The target is the Immunity MXAN-0049 protein domain-containing protein from Capnocytophaga.

Target sequence: MWYFLISNSDSYIEIQGSYDRVRNIFFSNQREPIENLELIAIAQEGLTKEILLEVDYLEDVIMGGIPVFSARFKEVIQPHLNGEMDFVPCKVLVKNDSYLFYAVRINTIMPIIDYEKSGHRELARGGTIIDDPIIIKEDIDPNLLIVRDAKYMSNFVVSNTLKKLIEKENLKVGFYRD

Starting minibinder: MKTQEEKKQEVLDRIKASDESEEIKAFAEDLLDVLVELGGDPKALERKVSKGDPAQDQALVVVFRLGPDVFN

The predicted pose of the binder on its target:
Amino acid sequence: MWYFLISNSDSYIEIQGSYDRVRNIFFSNQREPIENLELIAIAQEGLTKEILLEVDYLEDVIMGGIPVFSARFKEVIQPHLNGEMDFVPCKVLVKNDSYLFYAVRINTIMPIIDYEKSGHRELARGGTIIDDPIIIKEDIDPNLLIVRDAKYMSNFVVSNTLKKLIEKENLKVGFYRD
Amino acid sequence: MKTQEEKKQEVLDRIKASDESEEIKAFAEDLLDVLVELGGDPKALERKVSKGDPAQDQALVVVFRLGPDVFN
């Protein structure tokens, strides 16, 4: 069983920087080194410091393929990983304060969307996008923890195994299936 | 207060005035139509677009550079 992540309530940020550069860091098949990268994100309307201290997952308002997790998430989840996630420091700004979170590059990449069964839309000028319903393949290796789609790379899913670990550690991360 | 159509027209004008190729402008205009159908939600649009086609990649960049400050 595979799940999308969803923010709990007003948990939105805007990662600062050129959209081109941020995409190249997190979605490129030629993975740039991230060792010295640091990001800044601005908390969006409604994300107060009280909410920020209670949540473990934040969403960027533009780029859905870059999950941002709390420092506690990194501390308790990282020992279970074998390279599936690269954690990039992300300073979240709320008024005059800053809070350390981590933007994640997902390194496990394969077809997870069933491109034949999912909705398609041909655009007027010849391009094609996927459209609802977006169908997740049923034959994804159940031993994987987190996987990003090879073609529609803003889409990623977490396994039931990772979901249960997140819940066991009482991390405040939401899940849904279509 | 701007209407959804006024917001769309403002972004469309910015796309047409940009330095991008005509091919990229055409894709960006189509993606703007989809963005408007999605209620101006850039994240909803991004999940639907393939990454790896250079023209589509750049068109998405154009829409997100020119659109979010009008819809957000």
């Amino acid at each position: 069983m595979w799940y999308f992540l969803i923010s709990n309530s007003d948990s939105y940020i805007e990662i600062q920087g050129s959209y081109d550069r941020v995409r190249n860091i997190f979605f490129s098949n030629q993975r740039e080194p991230i060792e010295n990268l640091e990001l800044i994100a601005i908390a969006q309307e409604g994300l107060t410091k009280e909410i920020l201290l209670e949540v473990d997952y934040l969403e960027d308002v533009i780029m859905g393929g870059i999950p941002v997790f709390s420092a506690r998430f990194k501390e308790v989840i990282q020992p279970h990983l074998n390279g599936e996630m690269d954690f990039v420091p992300c300073k979240v700004l709320v008024k005059n304060d800053s809070y350390l979170f981590y933007a994640v590059r997902i390194n496990t990449i394969m077809p997870i969307i069933d491109y034949e069964k999912s909705g398609h839309r041909e655009l007027a000028r010849g391009g094609t996008i996927i459209d609802d319903p977006i169908i997740i393949k049923e034959d994804i290796d159940p031993n994987l923890l987190i996987v990003r789609d090879a073609k529609y790379m803003s889409n990623f899913v977490v396994s039931n195994t990772l979901k249960k670990l997140i819940e066991k550690e009482n991390l405040k991360v939401g899940f849904y299936r279509d | 207060m701007k209407t959804q159509e006024e917001k769309k027209q403002e972004v469309l004008d910015r796309i047409k005035a940009s330095d991008e190729s005509e091919e990229i402008k055409a894709f960006a205009e189509d993606l703007l139509d989809v963005l408007v159908e999605l209620g101006g939600d850039p994240k909803a649009l991004e999940r639907k677009v393939s990454k790896g086609d250079p023209a589509q990649d750049q068109a998405l960049v154009v829409v997100f550079r020119l659109g979010p400050d009008v819809f957000n």

All structures and binding outcomes here were computed from models of the interface, not measured.

## Mutant 1: K51Y/D57Q

In the model, K51Y/D57Q appeared to leave the binder no better or worse at binding the target. Binder K51 had lain against target F27 and M153, close to the like charge of R23. Tyrosine kept that packing and the backbone hydrogen bond to target K151, and added contacts with R23 and N24. Binder Q57 traded a salt bridge with R23 for hydrogen bonds to target Y19 and R23. Gains and losses may have cancelled, and the starting design remained the parent sequence.

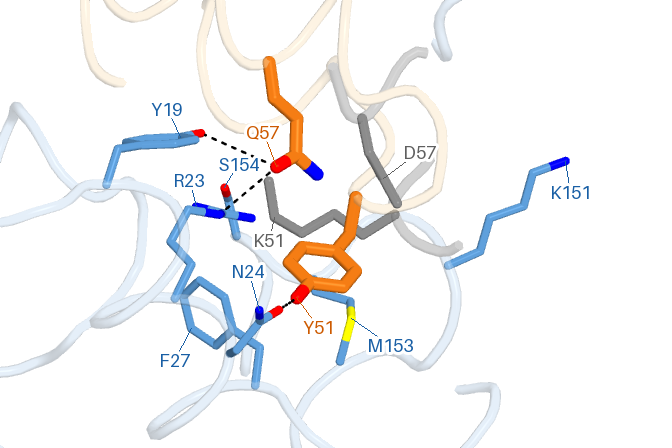
K51Y/D57Q near target Y19, R23, N24, F27 and M153, with old side chains gray, new ones orange and target residues blue. Throughout, dashed lines are the polar contacts of just the one model drawn; a bond that most other predictions lack is treated as absent in the text.

## Mutant 2: K51D

With K51D alone, predicted affinity was neither raised nor lowered relative to the parent sequence. Aspartate turned the repulsion from target R23 into a salt bridge but no longer reached target F27. The backbone hydrogen bond to target K151 persisted again, and perhaps mattered more than the side chain's charge. The mutation was not kept.

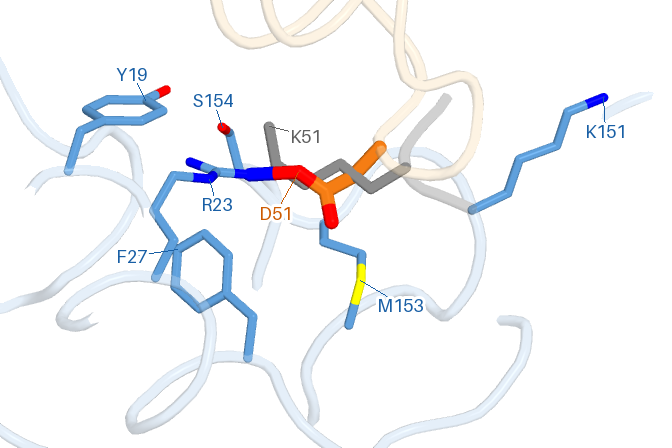
K51D with target R23, F27, K151 and M153.

## Mutant 3: V34Y

In the V34Y mutant, predicted recognition of the target was intact. Valine, on the binder's second helix, had rested on target I129. Tyrosine also reached target R121 and hydrogen-bonded to D131, while binder K48 lost its packing against I129. There was evidently room for a ring but no net benefit, so valine stayed.

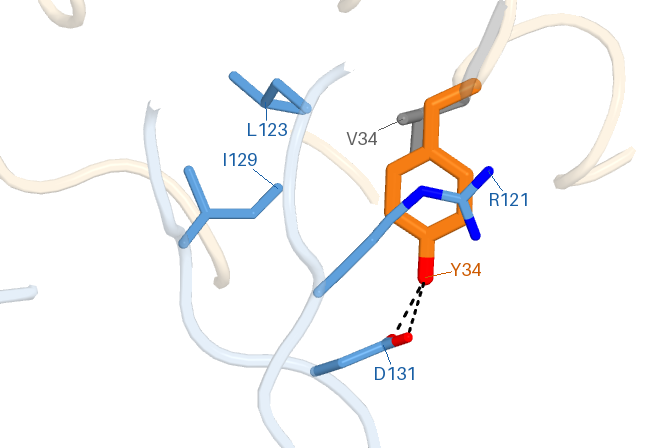
V34Y with target R121, I129 and D131.

## Mutant 4: D30Y

D30Y appeared to make the modelled binder worse at binding. The aspartate had lain along target L123, A124 and R125, hydrogen-bonding to the backbone of A124 and R125 and pairing with the arginine's charge. Tyrosine merely leaned on target R121 and L123, and binder E29 lost its own salt bridge to R125. A small carboxylate probably gripped this loop in a way the ring could not, and D30 was retained.

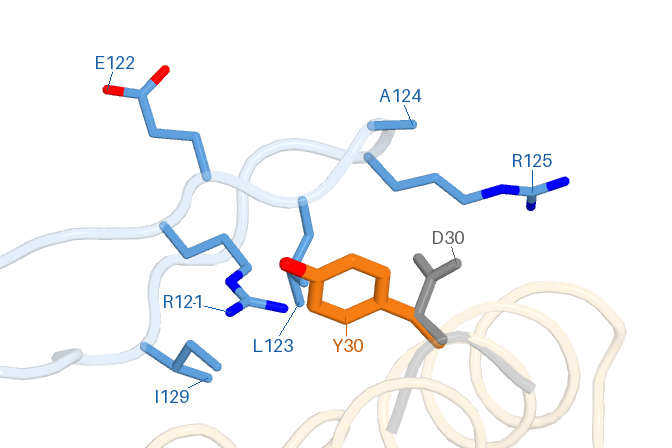
D30Y with target R121, L123, A124 and R125.

## Mutant 5: E29K

For E29K, computed affinity stayed about level with the parent sequence. The glutamate's salt bridge to target R125 disappeared, and lysine only grazed that residue. Tolerance of a charge reversal suggested that this bridge was peripheral, and that the previous mutant had suffered mainly from losing the contacts of binder D30. E29K was not carried forward.

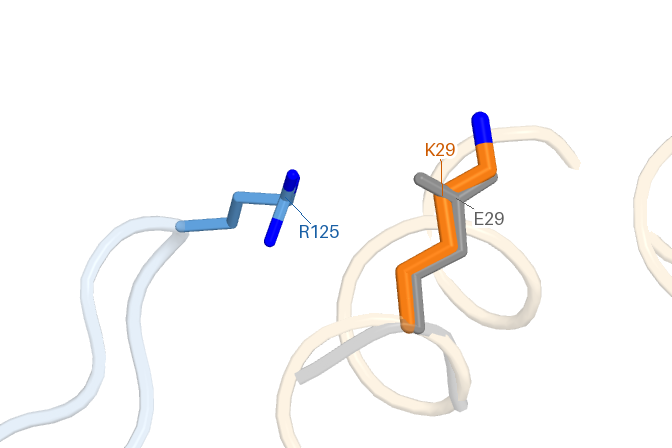
E29K beside target R125.

## Mutant 6: E46N/K48R

The E46N/K48R mutant was predicted to recognize the target better. Both positions lay on the binder's third helix. E46 had hydrogen-bonded to target Y19, S154 and the G64 backbone. The shorter, neutral asparagine instead bonded to the backbone of target V61, sat against G64 and used its own backbone to engage S154.

R48 reproduced the lysine's contacts: packing on target I129 and I130, a backbone hydrogen bond with I130, and salt bridges to D131 and D132. Nearby, binder R47 gained a salt bridge to target D178. The helix may have seated more comfortably, though neither mutation could be credited alone. This mutant became the parent sequence.

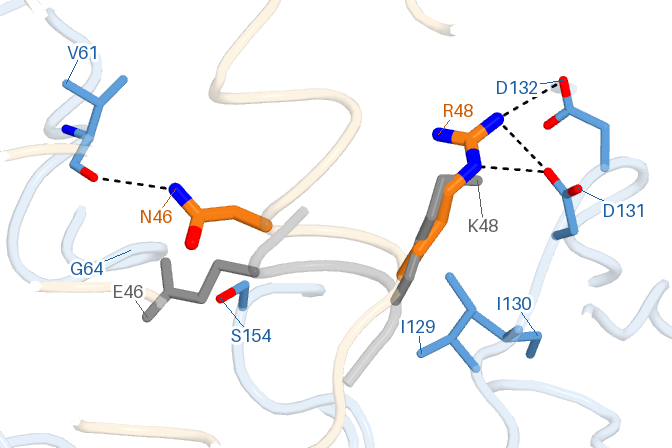
E46N/K48R with target V61, G64, I130, D131, D132 and S154.

## Mutant 7: D57F

In the model, D57F left binding much as it was. Aspartate, on the binder's fourth helix, had touched target Y19 and formed a salt bridge with R23. Phenylalanine only packed against R23. Either the bridge was worth little or small gains elsewhere, such as a hydrogen bond from binder S50 to the target K151 backbone, offset its loss. The parent sequence stood.

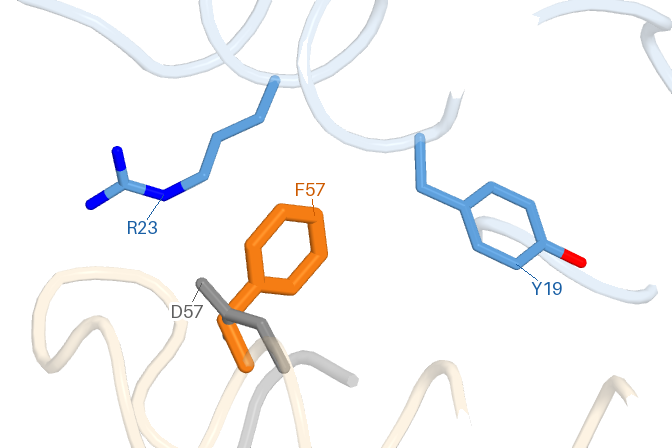
D57F with target Y19 and R23.

## Mutant 8: D57E

D57E neither raised nor lowered predicted affinity. Glutamate preserved both the packing on target Y19 and R23 and the salt bridge to R23, so the extra methylene seemed to be accommodated without adding much. Aspartate was retained.

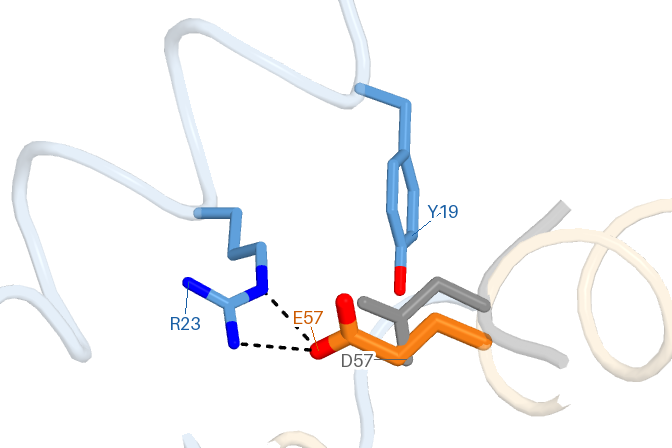
D57E with target Y19 and R23.

## Mutant 9: V34I/R47Y

In the V34I/R47Y mutant, predicted recognition was far poorer. The binder could not be placed reliably on the target, so no new contacts could be read. In the parent sequence, binder V34 had touched target R121 and I129, while R47 had packed on target I134 and N155, hydrogen-bonded to N155 and Y176, and paired with D178. Losing that polar network was a plausible cause, but the mutations came together. Both were discarded.

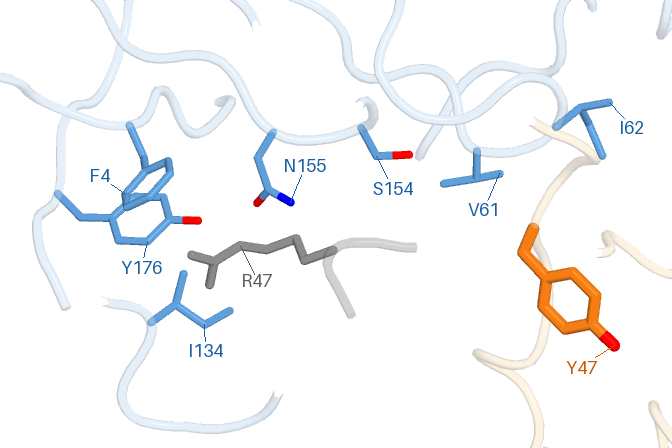
R47Y laid onto the pose of the parent sequence, with target I134, N155 and Y176.

## Mutant 10: V49Q

V49Q appeared to leave the modelled binder far worse at binding. This valine, in the loop after the third helix, had only brushed target I129 and Y152. Glutamine found a hydrogen bond to target Y19, but its neighbours suffered: binder R47 lost a hydrogen bond to target N155, R48 its backbone bond to I130, and S50 its packing on K151. The longer side chain probably displaced this whole segment, and it was rejected.

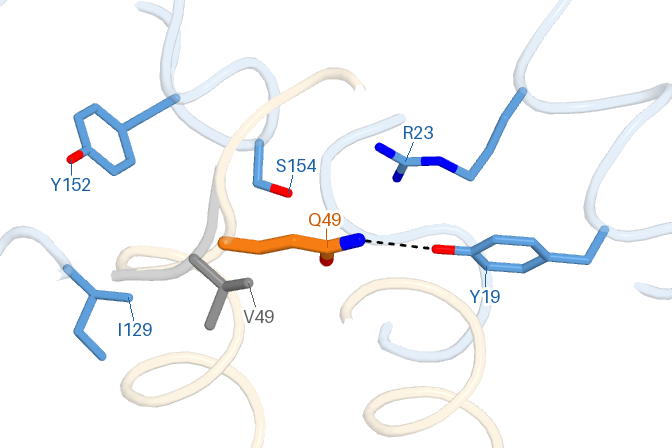
V49Q with target Y19, I129 and Y152.

## Mutant 11: R48K/D57K

With R48K/D57K, predicted affinity fell below that of the parent sequence. The restored lysine at binder position 48 made the same contacts as arginine. K57 still lay against target Y19 and R23 but formed its salt bridge with D20, and binder N46 lost its hydrogen bond to the target V61 backbone. A positive charge beside R23 may have been costly, or arginine at 48 may have had an advantage the contacts did not show. Neither mutation was kept.

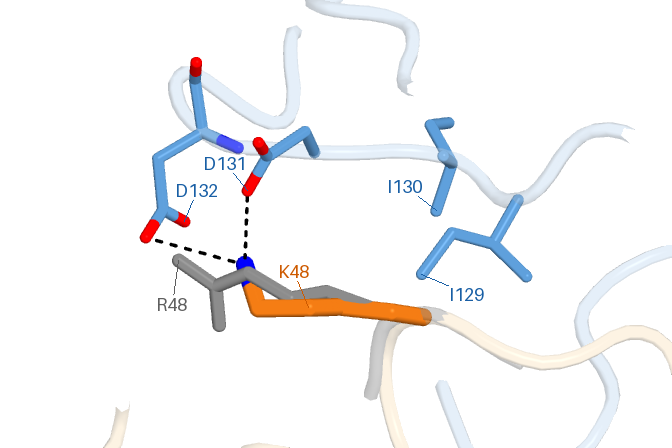
R48K with target I129, I130, D131 and D132.

## Mutant 12: V34I/D57F

The V34I/D57F mutant was predicted to recognize the target less well. Binder F57 gave up the salt bridge and packed on target Y19, R23 and M63. Binder I34 kept target R121 but lost I129, and binder R48 came off I129 too. Since D57F alone had been neutral, suspicion fell on V34I or the combination. Bulk alone was an unlikely reason, as tyrosine had fitted at 34 in the starting design. The parent sequence was unchanged.

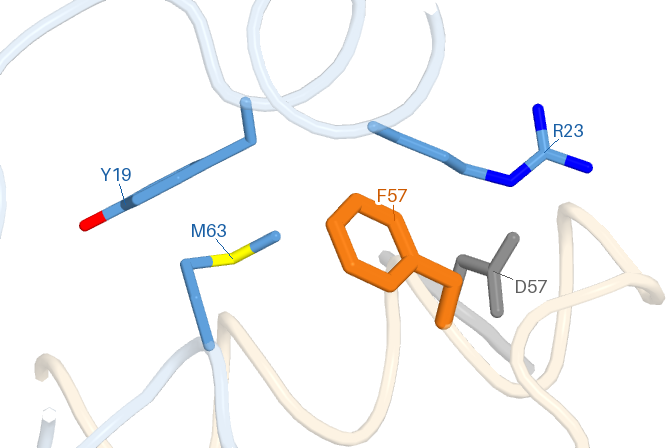
D57F with target Y19, R23 and M63.

## Mutant 13: V49T

In the model, V49T left the binder no better or worse. Like valine, threonine made only glancing contact with target I129 and Y152, and it also brushed M153. Because it is polar but valine-shaped, the result suggested that glutamine's problem had been length or shape rather than polarity. Valine stayed.

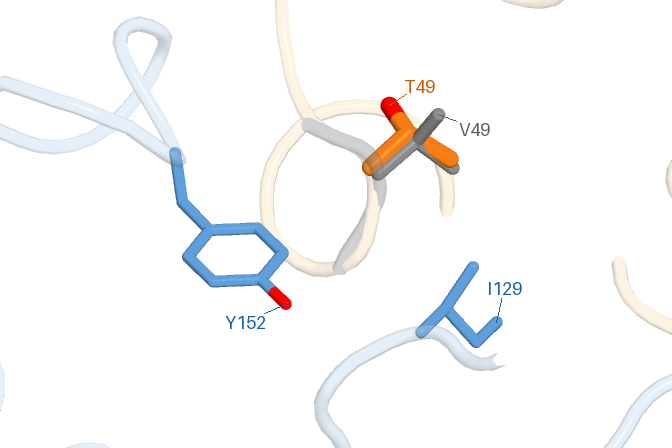
V49T with target I129 and Y152.

## Mutant 14: F64L

F64L raised predicted affinity over the parent sequence. The phenylalanine, on the fourth helix, had by then been only skimming target V61 and I62, whereas leucine packed properly against I62. Binder N46 also gained a hydrogen bond to the I62 backbone, and binder D57 one to target Y19. The smaller aliphatic side chain likely fitted this hydrophobic loop more closely than the ring. The mutant became the parent sequence.

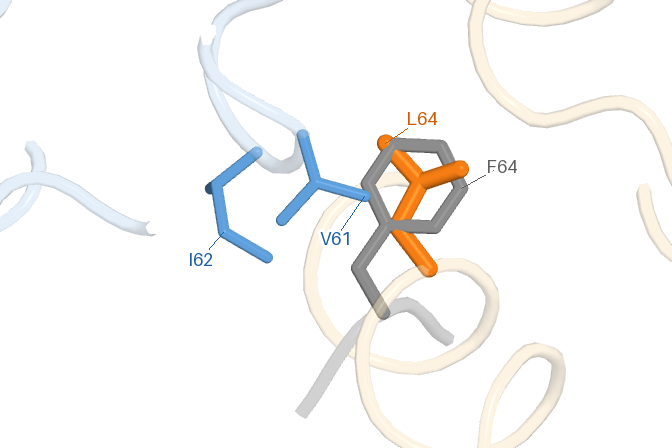
F64L with target V61 and I62.

## Mutant 15: P68I

In the P68I mutant, predicted recognition was better. Proline, a turn further along the same helix, had scarcely reached target Q44 and V61. Isoleucine packed against target V61 and I62, and binder R65 gained a hydrogen bond to the target G17 backbone. Covering more of this nonpolar patch probably outweighed the polar contacts lost elsewhere, including that of binder N46 with the I62 backbone. The mutation was kept.

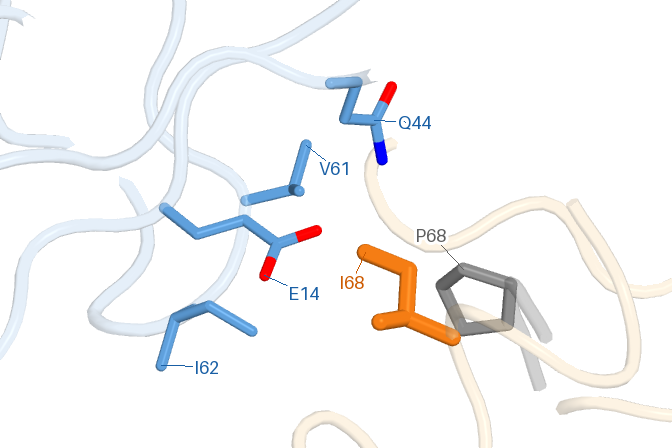
P68I with target Q44, V61 and I62.

## The resulting design

The best design carried E46N/K48R/F64L/P68I and was predicted to bind far better than the starting sequence.

Final sequence: MKTQEEKKQEVLDRIKASDESEEIKAFAEDLLDVLVELGGDPKALNRRVSKGDPAQDQALVVVLRLGIDVFN

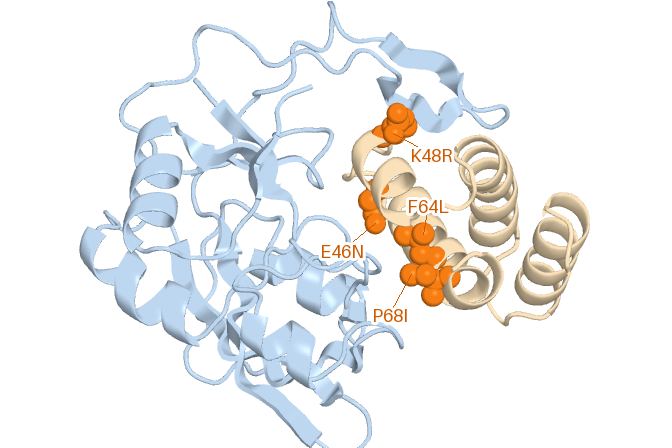
The final complex, with the target pale blue, the binder pale orange and the side chains that differ from the start as orange spheres.

## What this target wants

The predictions favored aliphatic side chains against the target's V61/I62 loop, with leucine at binder position 64 and isoleucine at 68. On the third helix they favored N46 together with R48, the former meeting that loop's backbone and the latter the acidic target residues D131 and D132. Binder R47, engaging target N155 and D178, looked worth preserving, as did the backbone hydrogen bonds from binder 48 and 51 to target I130 and K151. Position 30 preferred aspartate against the loop bearing target R125, and position 49 a compact, branched residue.

Binder positions 29, 51 and 57 were more forgiving, and adjusting side chains around target R23 brought no predicted gain. The models argued against tyrosine at 30 and glutamine at 49. They also counselled caution with I34, Y47 and K57, although each was tested only alongside another mutation.